Designing a nanobody against a bacterial methyltransferase

Our target is a SAM-dependent methyltransferase from an unclassified member of the Flavobacteriaceae, and the sequence may cover just one domain of the protein. The site we are looking at is built mostly from helices and loops, with aromatic, aliphatic and charged side chains close together.

Here is the target: MIIMNKSKIITNDGSPTIYLKDLNEHYHSKYGAISESKYVFIKNGLKFWKKNNPNFNSCNIFEMGFGTGLNTILTYEFSIKNKLKINYHTIDSSPLTKNEIKFLDYSKFFNNKNTQLIFEKLHHKSWEEIHSIEGKFYFLKINKKIQNFQFSSKYDIIYYDAFSSRVQPELWKETIFRPIIKSLNKSGIFVTYSSMGNLRRTLIKSGMKVEKIDGPIGKREMIRAIKI

And here is our starting binder, a nanobody of 121 residues: QVQLVESGGGLVQAGDSLRLSCAASGLVPILSNMGWFRQAPGREREFVASINVIDGSTYGTDSVKGRFAISRDNAKNTMYLQMNSLKPEDTAVYYCAAVRRGRGGGFIFYWGQGTQVTVSS

Predicted structure:
């Protein structure tokens, strides 16, 4: 299942394993979530790609795990600031409801009123259709399980932001990653918060150059992989 | 783990007030938001109001604005929903909810079992 299915589970006793790990990770506010997304996906993904591709004016991004749309809005802000056309495709099989998004109230944590309006637009836009958002940002939300998705586009960057393998191990298998990697252009990059050894081996077997880099807060390492 | 227990529901007349309580127990400091949802028969569960556990800021849906107020007593780990000028359309099961940030970028929701509010005309 997708990251958002786990966030909807009502638990009276919770799994002790999930509970203990989440205790260590959840002392932080919503600002901690923003900082993690900026570090993993913006700094070590999109900024890294742009630095190595300075003459490119366009970038195709595929995201596994739309969630609250946090990576999307941060990527939009980068797009506007750097005058970079972005085609952003995101997949989520169990999206948050509009009421759950309202409950989280992310809008007041953005300093820019225009950013708040764009963030709301991302959630209001229909699924399965490409939308032109202000600037050169083209946005597609896909409501499918990744197992059932057939790739028809090529991408420069993959944001892999699914729940951890301890929660949803089925999303961290070679059968999931193989079509995703095939959808990457040469020199395309794959970024994720995860540093698990099985993931690293799968990426290497699929012809990626794998980098272990310093992780976000609470992780020693993260993975970035480059398609040769 | 976090456990949420609602109380204060009941049968009232239109124009009356009710105060719902939600007592939180367990690892409450890991929460980022608490709030209220409601569900009328045959309808989807609807957001009512939320409070940020850390900074105390509040937010409520337009249909209850000016009538409902959310508050929290940090010392008692108890959240309240003051419901004034109740209307028959407010009839629903009211659920206390809480959320925390999960590892891997997601959110984990905790739900109470609900308390019935019935507003007769």
């Amino acid at each position: 299942m997708i990251i958002m299915n786990k966030s909807k589970i009502i638990t009276n006793d919770g799994s002790p394993t999930i509970y203990l790990k989440d205790l260590n990770e959840h002392y932080h506010s919503k600002y901690g979530a923003i900082s993690e997304s900026k570090y993993v996906f913006i700094k070590n993904g999109l900024k890294f790609w742009k630095k190595n591709n300075p003459n490119f004016n366009s970038c195709n991004i595929f995201e596994m795990g739309f969630g609250t749309g946090l990576n999307t809005i941060l990527t939009y802000e980068f797009s506007i600031k750097n005058k970079l056309k972005i085609n952003y495709h995101t997949i989520d099989s169990s999206p948050l409801t509009k009421n759950e998004i309202k409950f989280l109230d992310y809008s007041k944590f953005f300093n820019n009123k225009n950013t708040q309006l764009i963030f709301e637009k991302l959630h209001h836009k229909s699924w399965e259709e490409i939308h032109s958002i202000e600037g050169k940002f083209y946005f597609l939300k896909i409501n499918k399980k990744i197992q059932n998705f057939q790739f028809s586009s090529k991408y420069d960057i993959i944001y892999y932001d699914a729940f951890s393998s301890r929660v949803q191990p089925e999303l961290w298998k070679e059968t999931i990653f193989r079509p995703i990697i095939k959808s990457l252009n040469k020199s395309g990059i794959f970024v994720t918060y995860s540093s698990m050894g099985n993931l690293r081996r799968t990426l290497i077997k699929s012809g990626m150059k794998v980098e272990k880099i310093d992780g976000p807060i609470g992780k020693r390492e993260m993975i970035r992989a480059i398609k040769i | 783990q976090v456990q949420l227990v609602e109380s204060g529901g009941g049968l009232v007349q239109a124009g009356d007030s009710l105060r719902l309580s939600c007592a939180a127990s367990g690892l409450v400091p890991i929460l980022s938001n608490m709030g209220w949802f409601r569900q009328a028969p045959g309808r989807e569960r609807e957001f009512v109001a939320s409070i940020n556990v850390i900074d105390g800021s509040t937010y409520g849906t337009d249909s209850v604005k000016g009538r409902f107020a959310i508050s929290r007593d940090n010392a008692k780990n108890t959240m309240y929903l003051q419901m004034n000028s109740l209307k028959p359309e407010d009839t629903a099961v009211y659920y206390c909810a809480a959320v925390r940030r999960g590892r891997g970028g997601g959110f984990i929701f905790y739900w109470g079992q609900g308390t019935q509010v019935t507003v007769s005309s």

Residues are numbered sequentially along each chain, without an antibody numbering scheme. Every structure and outcome you will see is computed, and none is measured. Each trial modifies the best design so far, which I call the working design. At the outset, the model cannot place the binder on the target with confidence.

1. We begin with L27F in CDR1 and F109L in CDR3, where neither original residue has contacts we can trust. If you make these substitutions, predicted binding goes down. One loop gains an aromatic ring and the other loses one, but the placement stays uncertain, so we cannot say which matters. We keep the starting design.

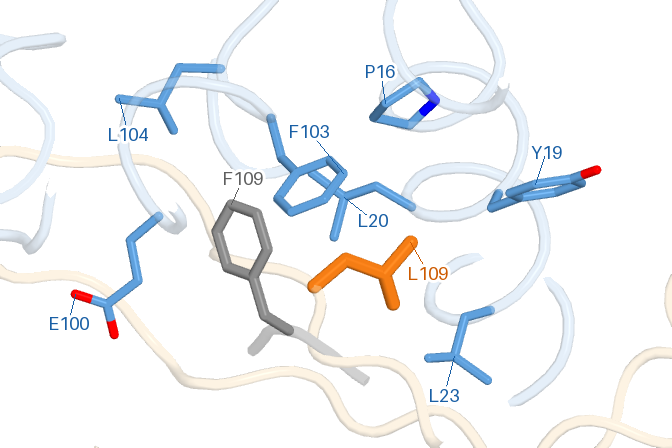
F109L, with the old side chain in gray, the new one in orange, and target residues including Y19, E100, F103 and L104 in blue. Each close-up shows one of several predicted models, with close polar atoms joined by dashes; a bond that most other predictions lack is treated as absent in the text.

2. Next come F109M and Y110T, at neighboring CDR3 positions with no known partners. Given these substitutions, the variant is expected to fall short of the working design. Two rings give way to a flexible chain and a small polar group. That may cost packing surface, though we have no dependable pose to check against.

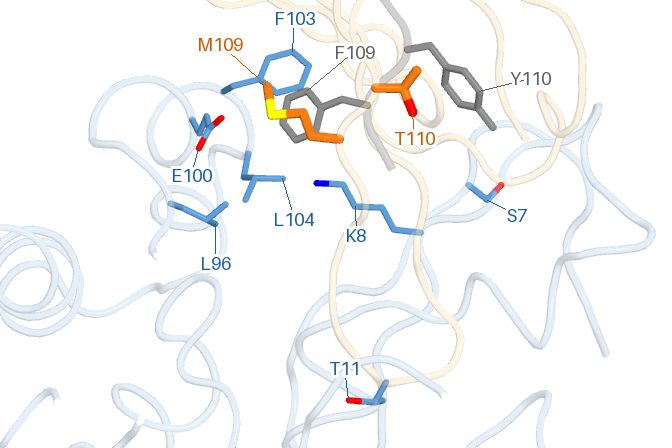
F109M and Y110T, shown with target residues including L96, E100, F103 and L104.

3. S50D puts a negative charge in CDR2, replacing a serine whose contacts are unresolved. Under S50D, modelled binding is worse. The docking is still uncertain. A carboxylate is costly to bury without a partner, which is one possible explanation.

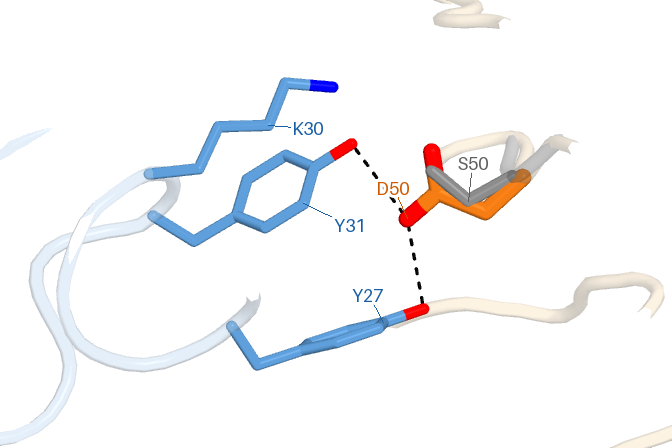
S50D near target Y27, K30 and Y31, with the old binder superimposed on the new pose.

4. R103S and Y110D remove a positive charge from CDR3 and add a negative one. Neither old side chain has an established contact. Predicted affinity is diminished against the working design. Again no reliable complex emerges, and we cannot divide the loss between the substitutions.

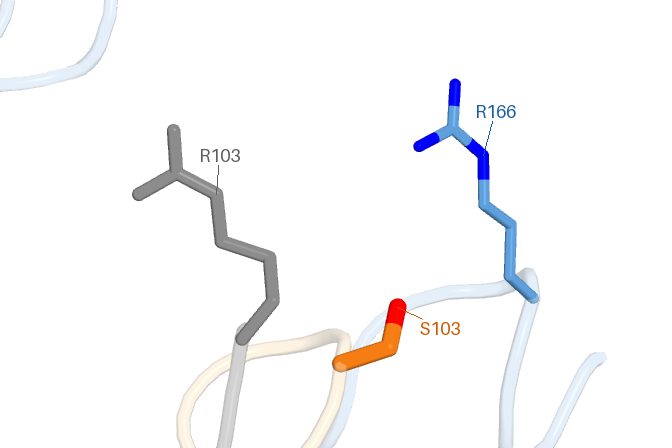
R103S near target R166, with the old binder superimposed on the new pose.

5. Now take G35W in CDR1 and A98L at the base of CDR3, both small residues with no assignable target contacts. By the model's reckoning, this variant is a weaker binder than the working design. Its position remains unsettled. The added bulk might crowd the bases of the loops, but that is conjecture.

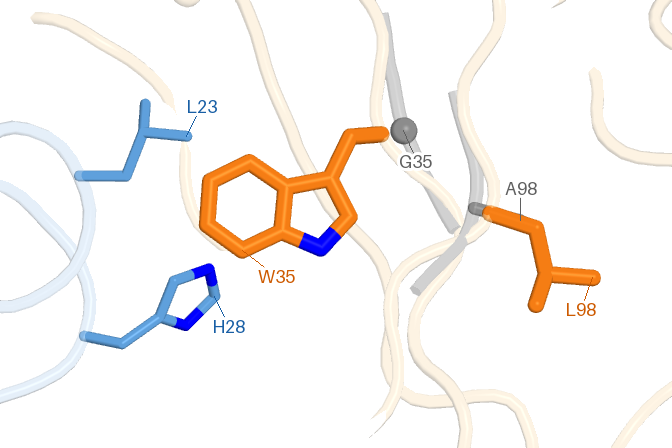
G35W and A98L near target L23 and H28, with the old binder superimposed on the new pose.

6. I54L in CDR2 and I108F in CDR3 replace isoleucines that we cannot yet locate on the target. If you make this pair, computed binding drops. Both positions stay hydrophobic and change shape, and there are no trustworthy contacts to explain the result.

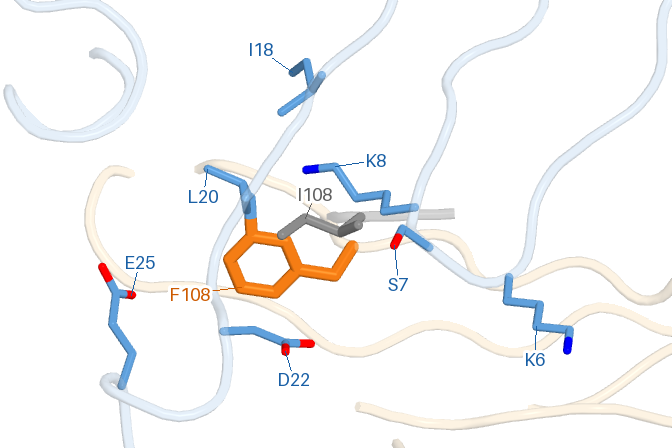
I108F, shown with target residues including K8, I18, L20 and D22.

7. R100W and I108S trade a charge for a large ring and a hydrophobic side chain for a hydroxyl, both in CDR3. The old residues' partners are unknown. Given these changes, the variant is expected to trail the working design. It too lacks a convincing pose, so the cause is open and the starting sequence stays.

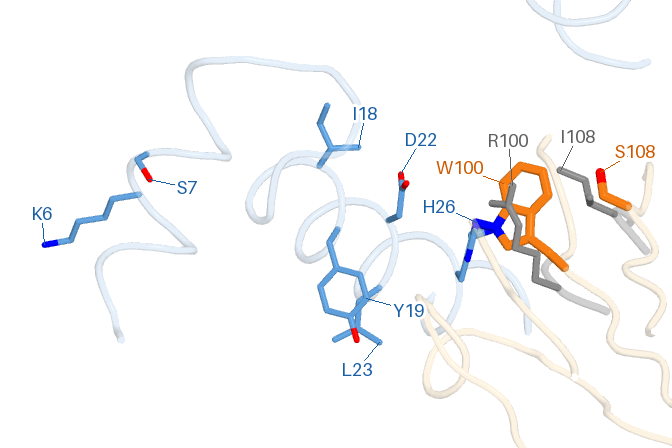
R100W and I108S, shown with target residues including I18, Y19, L23 and H26.

8. S32N swaps a CDR1 serine, with no defined contact, for a slightly longer amide. Under S32N, predicted binding is better, and we now have a pose we can read. The asparagine only grazes target H26, which hardly explains the gain; it may act through the shape of the loop. S32N enters the working design.

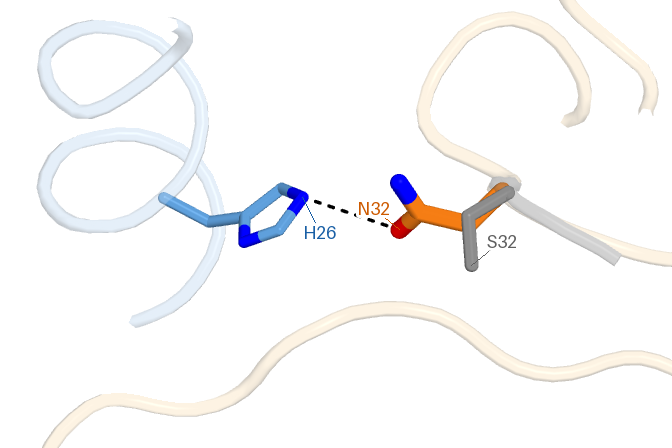
S32N beside target H26.

9. We return to CDR3 with F107V and Y110F. Binder F107 rests against target T68, L104 and Y106, while binder Y110 makes no lasting contact. Predicted affinity improves over the working design. V107 sits against target L96 and L104, and F110 stays clear of the target. The binder also shifts: its F37 meets target E100, its I108 meets target F163, and its G104 backbone hydrogen-bonds to target E36. Binder R101 loses its salt bridge to that glutamate. The smaller valine may let the loop settle differently, though we cannot separate its effect from that of Y110F. Both carry forward.

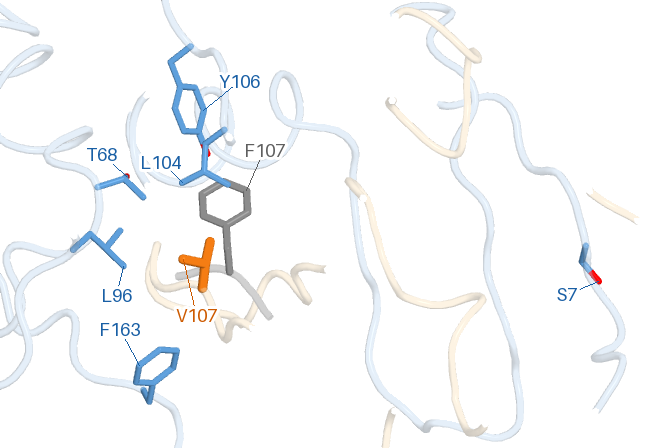
F107V among target residues including T68, L96, L104 and Y106.

10. G35W and F109M now appear together. Binder G35 just brushes target F103, and binder F109 lies against target L96, E100 and F103. By the model's reckoning, this variant is a far weaker binder than the working design, and it can no longer be placed reliably. Tryptophan may not fit where glycine did, and methionine may fill the ring's space poorly. Each also appeared in an earlier losing pair, but neither has been tested alone. We drop both.

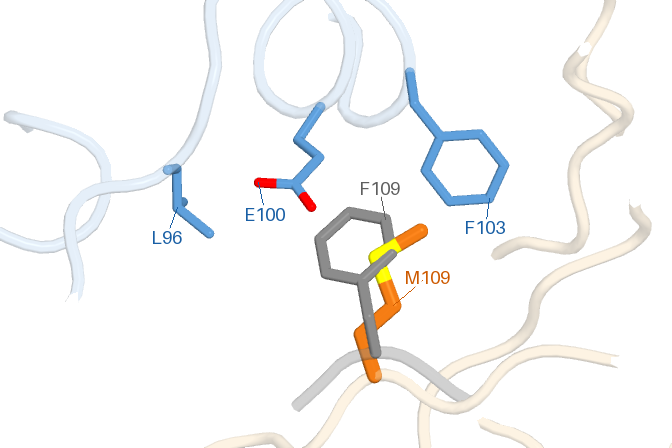
F109M near target L96, E100 and F103, with the variant superimposed on the earlier design's pose.

11. Next are L27G in CDR1 and R103K in CDR3. Binder L27 has no persistent contact, whereas binder R103 forms a salt bridge with target E36 and leans on target Y193 and K219. If you make these substitutions, predicted binding stays about where it was. G27 remains out of contact. In a shifted pose, K103 packs against target S164 and bonds with it backbone to backbone, but lies near the like charges of target R166 and R220. Binder R101 takes over the salt bridge to E36, which may offset the losses. The working design is unchanged.

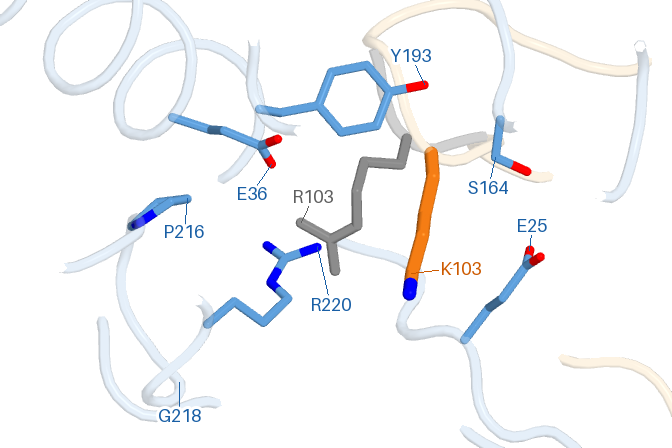
R103K among target residues including E36, S164, Y193 and R220.

12. P29L in CDR1 comes with N52S in CDR2. The proline rests on target M4, and the asparagine only skims target K30. Given this pair, the variant is expected to roughly equal the working design. L29 packs against target Y19 instead, and S52 has no regular partner. One hydrophobic contact seems to replace another, with little else at stake. Neither substitution is kept.

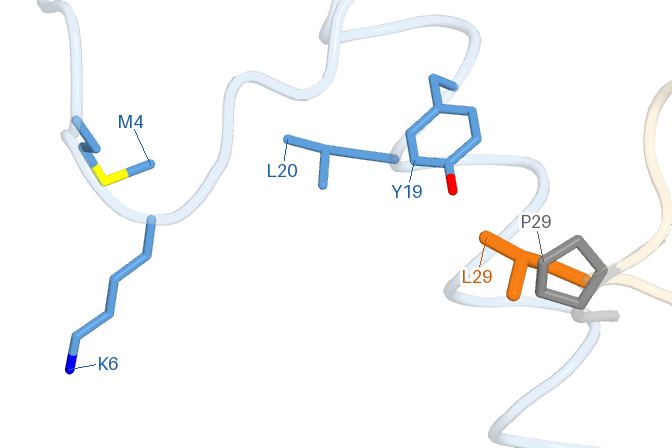
P29L near target M4, K6, Y19 and L20.

13. Consider I54R in CDR2 with G105S in CDR3. Binder I54 holds no stable contact, and binder G105 lightly touches target T68 and D161. Under these substitutions, modelled binding is better. R54 only brushes target Y27. The S105 hydroxyl, however, hydrogen-bonds to the backbone of target G65, while its own backbone bonds to target D161 and the T68 backbone. Binder R101 also gains packing against target H28. A small polar side chain anchoring the loop is the likelier explanation, although it is not isolated here. Both join the working design.

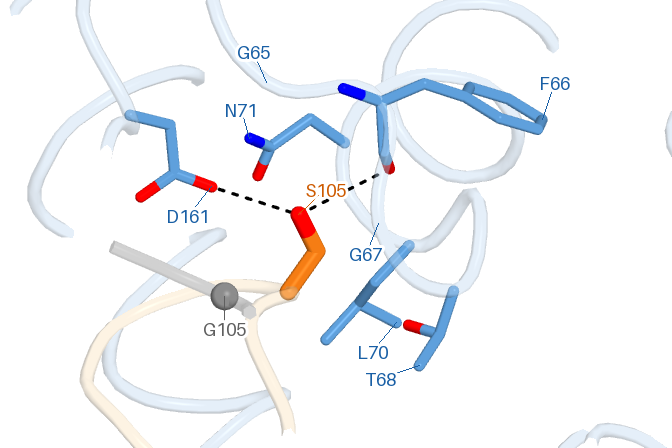
G105S among target residues including G65, T68 and D161.

14. R101M and G104N both lie in CDR3. Binder R101 packs against target H28, K30 and Y106 and hydrogen-bonds to that tyrosine, while binder G104 is in faint contact with target E36 and D161. Predicted affinity is about level with the working design. M101 keeps the packing on K30 and Y106 but loses the hydrogen bond. N104 bonds to target D161 and T68 and along the backbone of target G65, F66, G69 and L70. But the pose moves, and binder S105 loses its bond to G65. The new bonds may simply compensate for those lost and for burying an amide. We keep neither change.

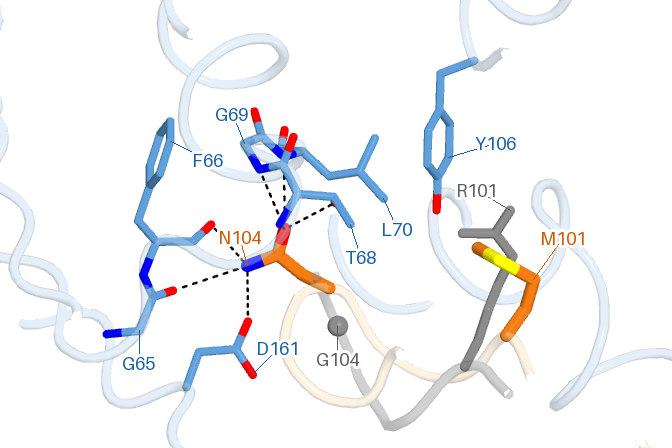
G104N and R101M, shown with target residues including G65, T68, L70, Y106 and D161.

15. R103S and G104A alter adjacent CDR3 residues. Binder R103 pairs with target E36, packs against target Y193 and K219, and bonds to the backbone of target I217 and G218. Binder G104 only grazes target E36 and D161. By the model's reckoning, this variant is a far stronger binder than the working design. S103 hydrogen-bonds to the side chain and backbone of target D161 and nestles against target F163 and Y193. A104 packs on target E36 and F41, and its backbone bonds to D161. As the pose shifts, binder R101 leaves target Y106 and bridges to E36, and binder I108 reaches target V167. Small side chains probably let the loop seat closely around D161. Remember that R103S lost in trial 4, paired with Y110D in an unplaced binder, so its value may depend on context. Both substitutions are kept.

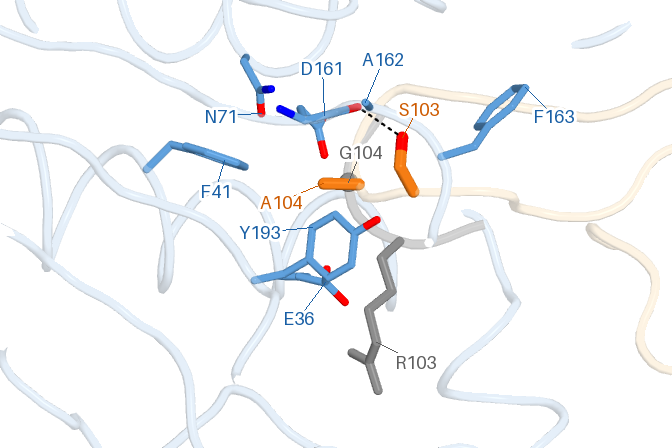
R103S and G104A among target residues including E36, F41, D161, F163 and Y193.

That gives us the best design of the run, carrying S32N, I54R, R103S, G104A, G105S, F107V and Y110F. It has a confidently modelled interface and is predicted to bind far better than the start.

Its sequence is: QVQLVESGGGLVQAGDSLRLSCAASGLVPILNNMGWFRQAPGREREFVASINVRDGSTYGTDSVKGRFAISRDNAKNTMYLQMNSLKPEDTAVYYCAAVRRGSASGVIFFWGQGTQVTVSS

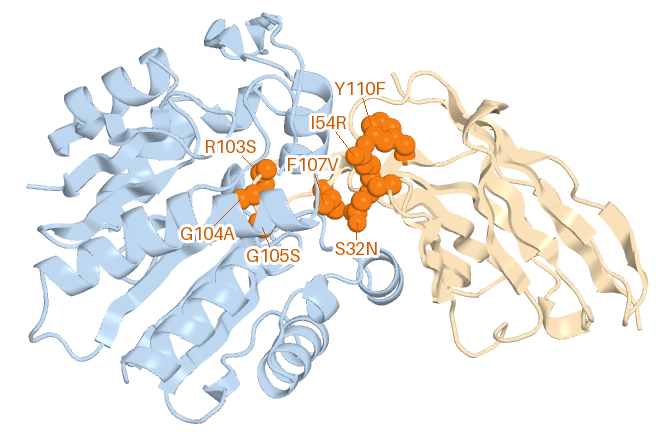
The final complex, with the target in pale blue, the binder in pale orange, and side chains that differ from the start as orange spheres.

So what does this target want? The predictions favor an interface led by CDR3, with small residues at its center. Binder S103, A104 and S105 all hydrogen-bond to target D161, through hydroxyls or backbone, and S105 also holds target T68. Nearby, an arginine at binder position 101 answers the negative charge of target E36.

Around that polar center, the predictions favor hydrophobic packing. Binder V99, V107 and F109 cover the patch formed by target L96, F103 and L104, while binder I108 meets target F163 and V167. Framework residues F37 and F47 add aromatic surface against target N99 and F103, and in CDR1, L31 and N33 engage target K30. Asparagine at binder position 32 is favored too, though its contacts do not tell us why.

As for what to avoid, the predictions disfavor aspartate at binder position 50, which as a serine ends up against target F103. They also caution against bulk at binder position 35 and against replacing binder F109, although those changes were only tried in pairs. And extra hydrogen bonds are no guarantee of a predicted gain when others are lost along the way.